The target is Regulator of G-protein signaling 1 from Elapidae, possibly a single domain of it: FGTHCFWYSSYLLEPINYEQREAFREFLKSEFSDENIEFWLACEDYRKTQADCLHSKAEKIYQEFVKLDAKKQVNIDFHVRKSVAKKVQDPTPSSFDEVQRLIYVLMERDSYPRFLKSQHYHNLLNKVQSNCLK

The starting binder is a nanobody (VHH): QVQLQESGGGLVQPGGSLRLSCAASGSIGRILNMGWYRQAPGKQREPVAISTSSGITKYAEPVKGRFTISRDNAQNKVYLQMNSLKPEDTAVYYCWLLQLLDLTRSWGQGTQVTVSS

The two are predicted to dock like this:
């Protein structure tokens, strides 16, 4: 089955992708894992951040998603968490790239196949098809 | 590669309690998540509870305050304590885990829970 993951592209960040992103977010919320897409999007925004704002944004992402008592903690192992904690102390535009890729692969291999079989996805298809006919 | 075996299901009256257990064996590496799904007759399998590798627990709204997930990382076991059971909790309960290297969920065979007067 040759499936293009529609959120690989900039579709998740553009207006026409809003409903696609929200349907997947609601599916992830139903599975207790919507922090994964929120983290991924935060890392996308971080990569575009100006140099003088990198440190403050990196700290915000760490506090919200990565530290042990984070409200929206993403599920990563101890070694990855320790690596991110070090990178946040002297951040670059690429500081979250590795962990962002791990979270992306998790969603692609675990969550996305179930999303494609979900009512969330079927509702999305009906909505998009109706809009195209108009 | 990884085998999961649930136990502890059965018939219980409304308001009663059950404790489900799930033991993982086989080729076990780094486990990220363990958790429970359930499937009621005629319905899709739905999530119940998750326990992350860092000890965070999350619950579906219908079971919050009544169910408690716990895990024993040394023995690769996960438990679901179910209190104040309702007829709506009647389902086959499936244990699952997600490993870092595999990135696909391993599932148990399920254990029946029936809540009926």

The site spans helices and loops. The binder's framework and CDR2 meet target Glu31, Phe32 and Glu35; CDR1 and CDR2 face the target loop bearing Gln73, Asn75 and Asp77; and CDR3 lies against helical residues from Val105 to Arg114. Numbering is sequential along each chain, not by an antibody scheme. All structures and effects on binding are computational predictions, not measurements. Each candidate is made from the baseline, the best design so far.

## Candidate 1: S54D, Y59S, R105N

Binder Ser54 hydrogen-bonds to target Gln73, Tyr59 grazes Phe32, and Arg105 forms salt bridges with Glu31 and Asp110. Against the target, the triple variant is predicted to perform far worse than the baseline. It has no reliable modelled pose. Lost charge pairing is a plausible cause, though no substitution is isolated.

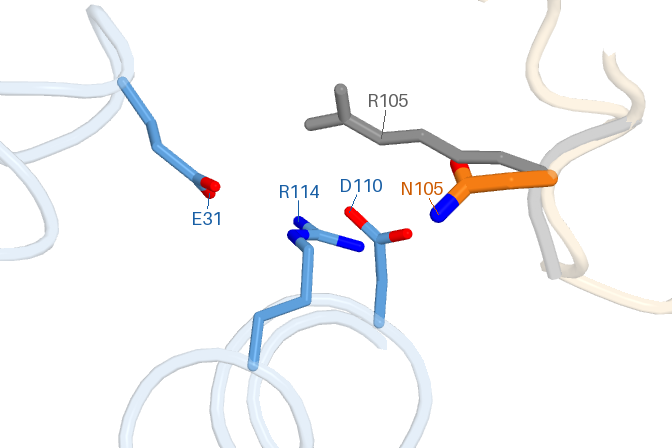
R105N is overlaid on the baseline pose, with the old side chain gray, the new one orange, and target Glu31, Asp110 and Arg114 blue. In every panel, a dashed line is a polar contact in that particular model; only those that persist from model to model count as bonds in the text.

## Candidate 2: L103R

Leu103 in CDR3 rests against target Val105 and Arg109. In silico, L103R should sharply lower affinity. The binding geometry becomes uncertain, probably because a positive charge suits neither the nonpolar valine nor the like-charged arginine.

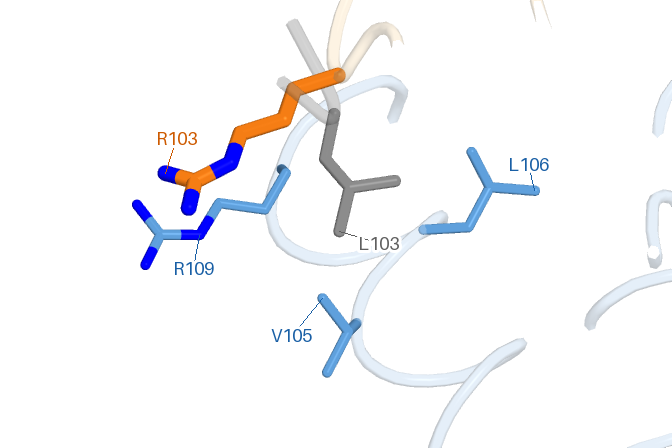
L103R is shown with target Val105, Leu106 and Arg109.

## Candidate 3: R30W, T52S, Y59L

Arg30 in CDR1 pairs with target Asp77 and hydrogen-bonds to His79. In CDR2, Thr52 skims target Gln73 and Asn75, and Tyr59 skims Phe32. If tested, this combination is expected to come out behind the baseline. No dependable pose emerges. Tryptophan cannot replace the salt bridge, but the other substitutions may also contribute.

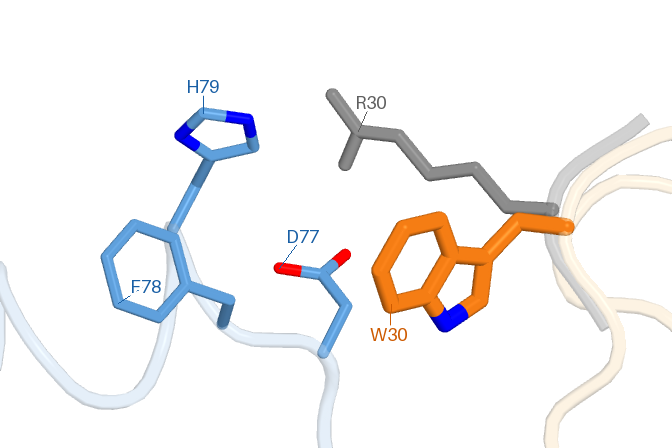
R30W is shown with target Asp77, Phe78 and His79.

## Candidate 4: L98P

Leu98 in CDR3 lies against target Leu106. Scoring L98P suggests poorer predicted binding. The model cannot place this variant with confidence, perhaps because proline fails to reproduce leucine's nonpolar fit.

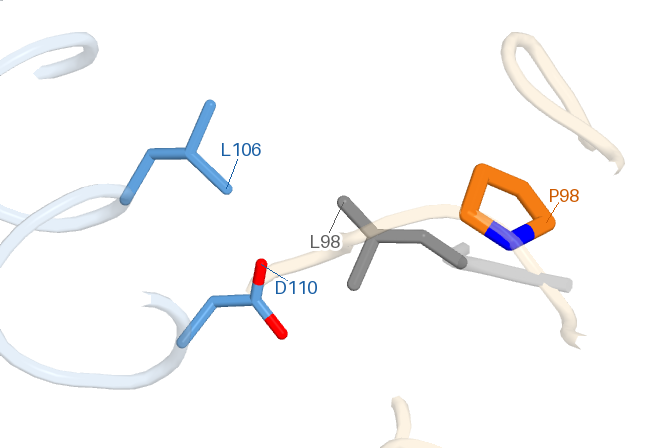
L98P is overlaid on the baseline pose beside target Leu106 and Asp110.

## Candidate 5: N33I, S54E, Y59L

Binder Asn33 (CDR1) and Ser54 (CDR2) hydrogen-bond to target Asn75 and Gln73 respectively, while Tyr59 brushes Phe32. This variant is predicted to perform worse than the baseline. Its contacts are uncertain. Disturbed hydrogen bonding along the target loop could explain the decline, but the three effects cannot be separated.

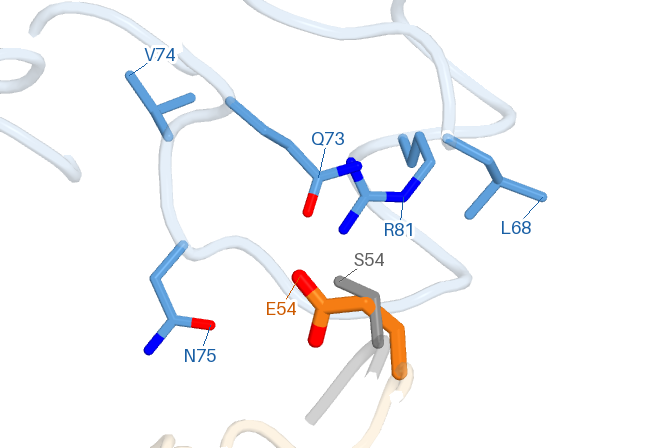
S54E is overlaid on the baseline pose near target Leu68, Gln73, Asn75 and Arg81.

## Candidate 6: L98K

Lysine replaces binder Leu98, the neighbour of target Leu106. In silico, L98K should greatly lower affinity. No convincing complex results. Although target Asp110 is nearby, a charged side chain seems a poor exchange for leucine's packing.

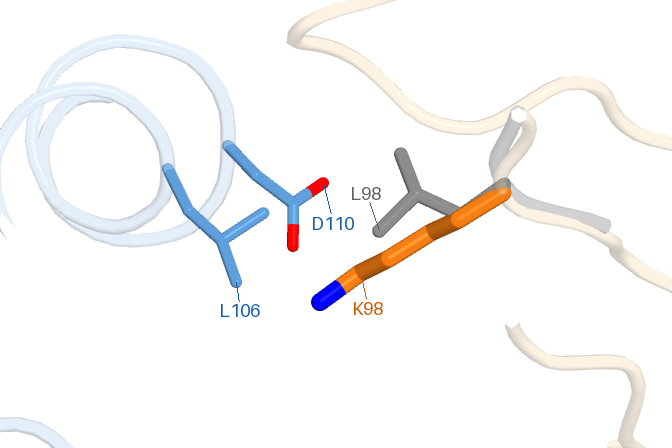
L98K is overlaid on the baseline pose beside target Leu106 and Asp110.

## Candidate 7: I50L, T52S, L100K

Ile50 in CDR2 packs against target Phe32. Binder Thr52 lightly meets Gln73 and Asn75, and Leu100 in CDR3 just reaches Asp77. If tested, the combination is expected to fall far behind the baseline. Lysine might in principle pair with target Asp77, but without a trustworthy pose the contacts offer no explanation.

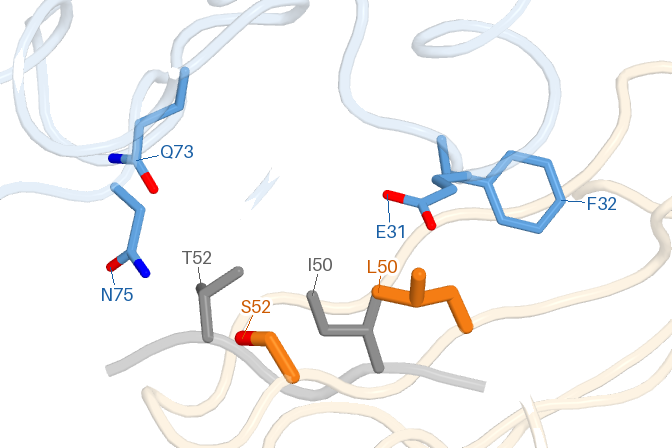
I50L and T52S are shown with target Glu31, Phe32, Gln73 and Asn75.

## Candidate 8: L98Y

An aromatic ring replaces binder Leu98 opposite target Leu106. Scoring L98Y suggests much poorer predicted binding. The binder's placement is unresolved; tyrosine may be too large and flat for the space leucine fills.

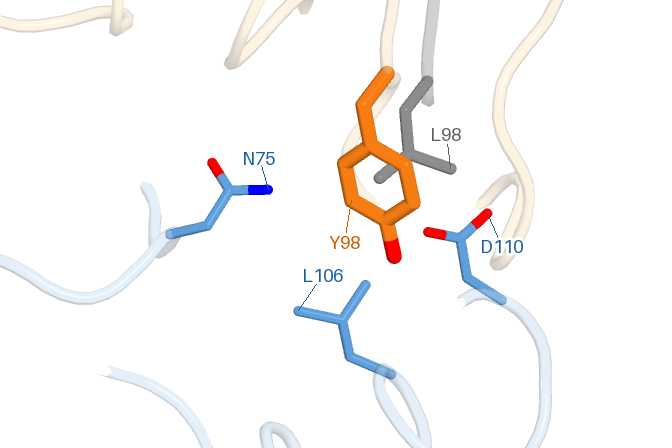
L98Y is shown with target Asn75, Leu106 and Asp110.

## Candidate 9: L98H

Histidine, a smaller, polar ring, takes the place of binder Leu98 beside target Leu106. The L98H variant is predicted to perform far worse than the baseline. Again there is no reliable pose. Taken together, these replacements imply that both leucine's shape and its nonpolar character matter.

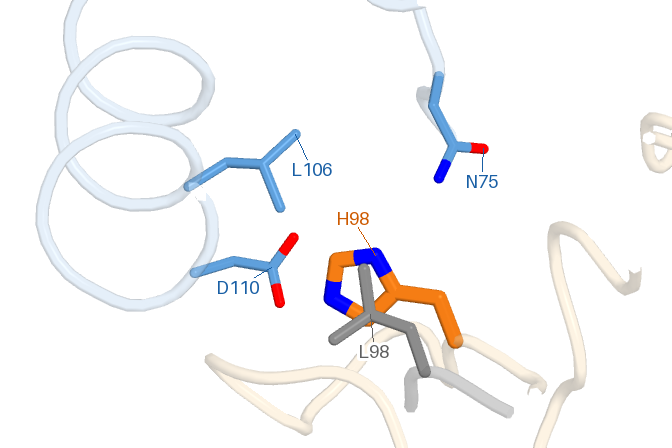
L98H is shown with target Asn75, Leu106 and Asp110.

## Candidate 10: L100I

Leu100 in CDR3 makes only glancing contact with target Asp77. In silico, L100I should raise affinity. Ile100 now packs against that aspartate, possibly because branching nearer the backbone puts its bulk in a better place. L100I is carried into the baseline.

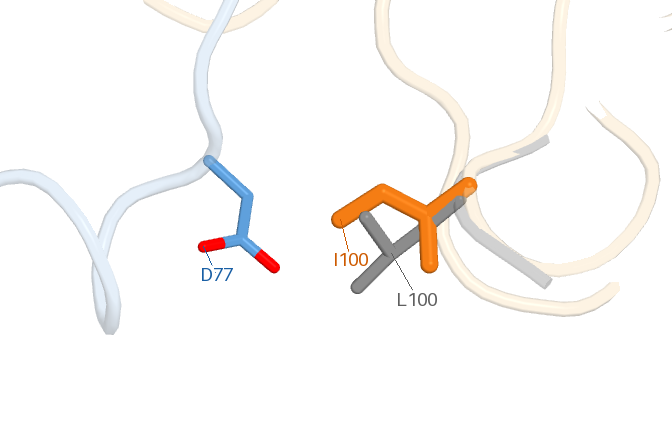
L100I is shown with target Asp77.

## Candidate 11: N33S

In this baseline, binder Asn33 only grazes target Asn75. If N33S is tested, it is expected to come out ahead. Ser33 touches Asn75 just as lightly, so the contacts do not explain the gain. N33S joins L100I in the baseline.

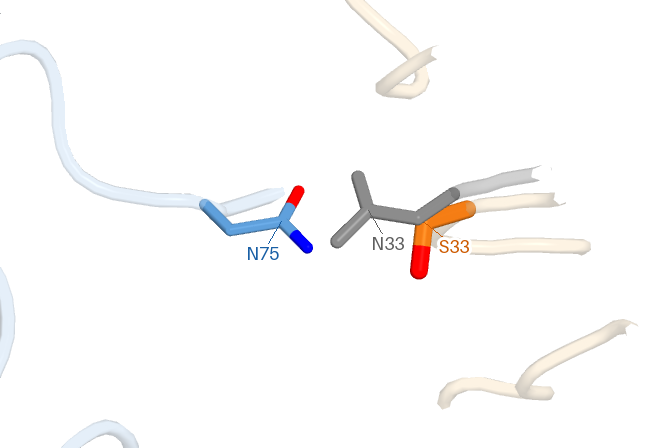
N33S is shown with target Asn75.

## Candidate 12: R105G

Arg105 in CDR3 forms a salt bridge with target Asp110 and lies against Arg114 despite their like charges. Scoring R105G suggests much poorer predicted binding. Gly105 makes no lasting contact. Binder Tyr37 also loses its hydrogen bond to Glu31, and Thr52 its packing against Asn75, while Ser33 gains a hydrogen bond to Asn75. The missing salt bridge and packing probably outweigh that gain.

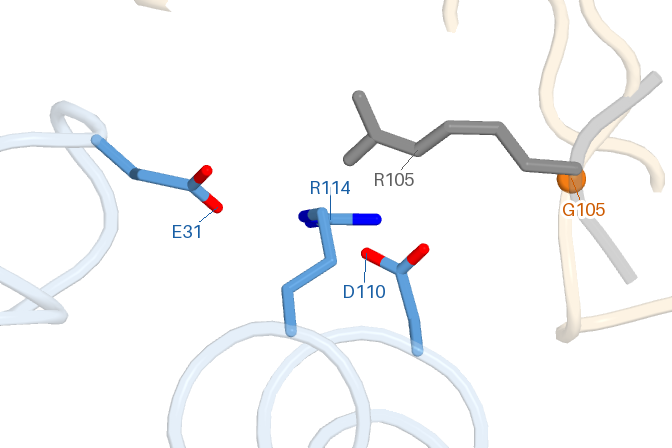
R105G is shown with target Glu31, Asp110 and Arg114.

## Candidate 13: S54T

Ser54 in CDR2 hydrogen-bonds to target Gln73. The S54T variant is predicted to perform on par with the baseline. Thr54 keeps the bond and adds packing against target Leu68 and Gln73, while binder Ser53 gains a hydrogen bond to Asn75. A small hydroxyl side chain appears sufficient, and the baseline keeps serine.

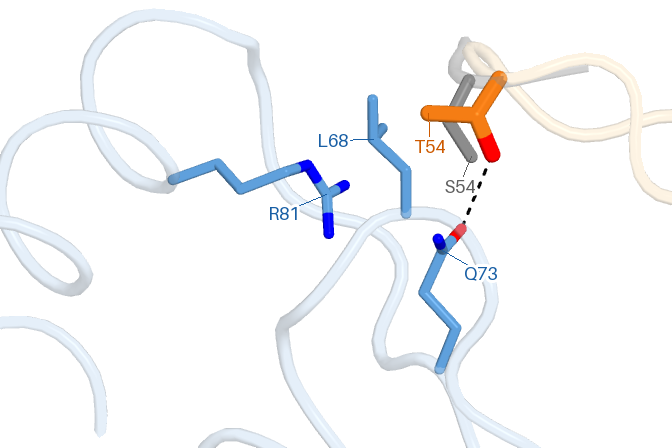
S54T is shown with target Leu68, Gln73 and Arg81.

## Candidate 14: I28V, S33N, I100L

Ile28 in CDR1 has no persistent target contact, binder Ser33 brushes Asn75, and Ile100 rests on Asp77. In silico, these substitutions should lower affinity considerably. Val28 makes no steady contact either, Asn33 hydrogen-bonds to target Asn75, and Leu100 scarcely reaches Asp77. Binder Arg30, Leu32 and Thr52 lose interactions with target His79, Ile76 and Asn75 respectively. Reversing both earlier gains is the likely cause, though I28V may contribute.

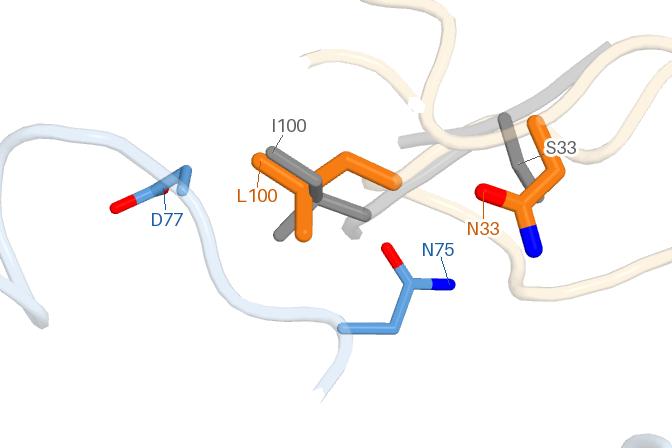
I100L and S33N are shown with target Asn75 and Asp77.

## Candidate 15: I50G, S53L, L103F

In CDR2, Ile50 packs against target Phe32, and Ser53 skims Asn75, Ile76 and Asp77. In CDR3, Leu103 covers target Val105, Leu106 and Arg109. If tested, this combination is expected to come out ahead of the baseline.

Phe103 extends the packing to target Leu102, and Leu53 leans on Asp77 and makes a backbone hydrogen bond with Asn75, while Gly50 hardly meets Phe32. Binder Leu32 gains a backbone hydrogen bond with Asn75, and binder Asp102 a salt bridge with Arg109. Arg30 loses its bond to target His79, and Ile100 its packing against Asp77. Broader nonpolar coverage and the new polar pairings may outweigh the losses, but no substitution earns the credit alone. All three are kept.

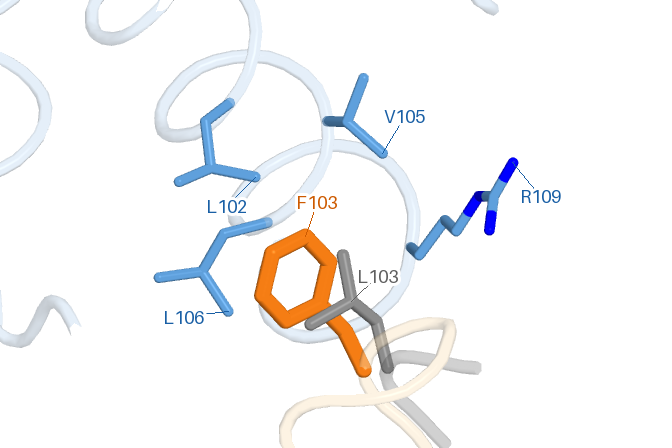
L103F is shown with target Leu102, Val105, Leu106 and Arg109.

## What the target wants

The best design carries N33S, I50G, S53L, L100I and L103F. It has a confidently modelled interface and is predicted to bind far better than the starting nanobody: QVQLQESGGGLVQPGGSLRLSCAASGSIGRILSMGWYRQAPGKQREPVAGSTLSGITKYAEPVKGRFTISRDNAQNKVYLQMNSLKPEDTAVYYCWLLQILDFTRSWGQGTQVTVSS

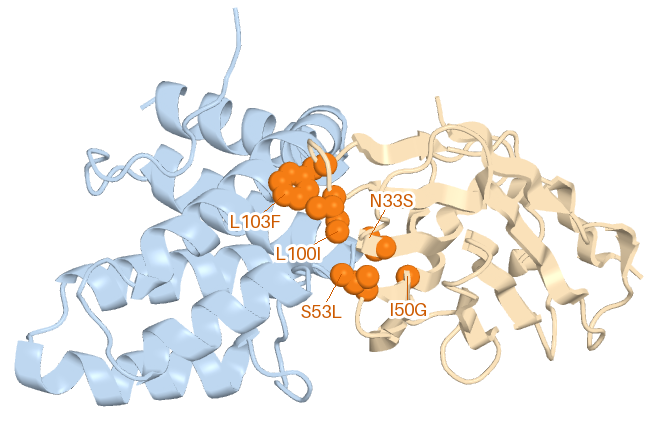
The final complex shows the target in pale blue and the binder in pale orange, with side chains that differ from the start as orange spheres.

Against the target's helical patch, the predictions favor leucine at binder position 98, a large nonpolar residue at 103, and arginine at 105 to pair with target Asp110. Along the target loop, they favor serine at binder position 33 and isoleucine at 100, and accept serine or threonine at 54 opposite Gln73.

The modelled interface also draws on binder Arg30 and Leu53 at target Asp77, Tyr37 at Glu31, Lys58 at Phe32 and Glu35, and Asp102 at Arg109, though none of these is varied alone.

The predictions argue against proline, lysine, tyrosine or histidine at binder position 98, arginine at 103, and removing the side chain at 105. They also caution that an added hydrogen bond does not by itself improve a design.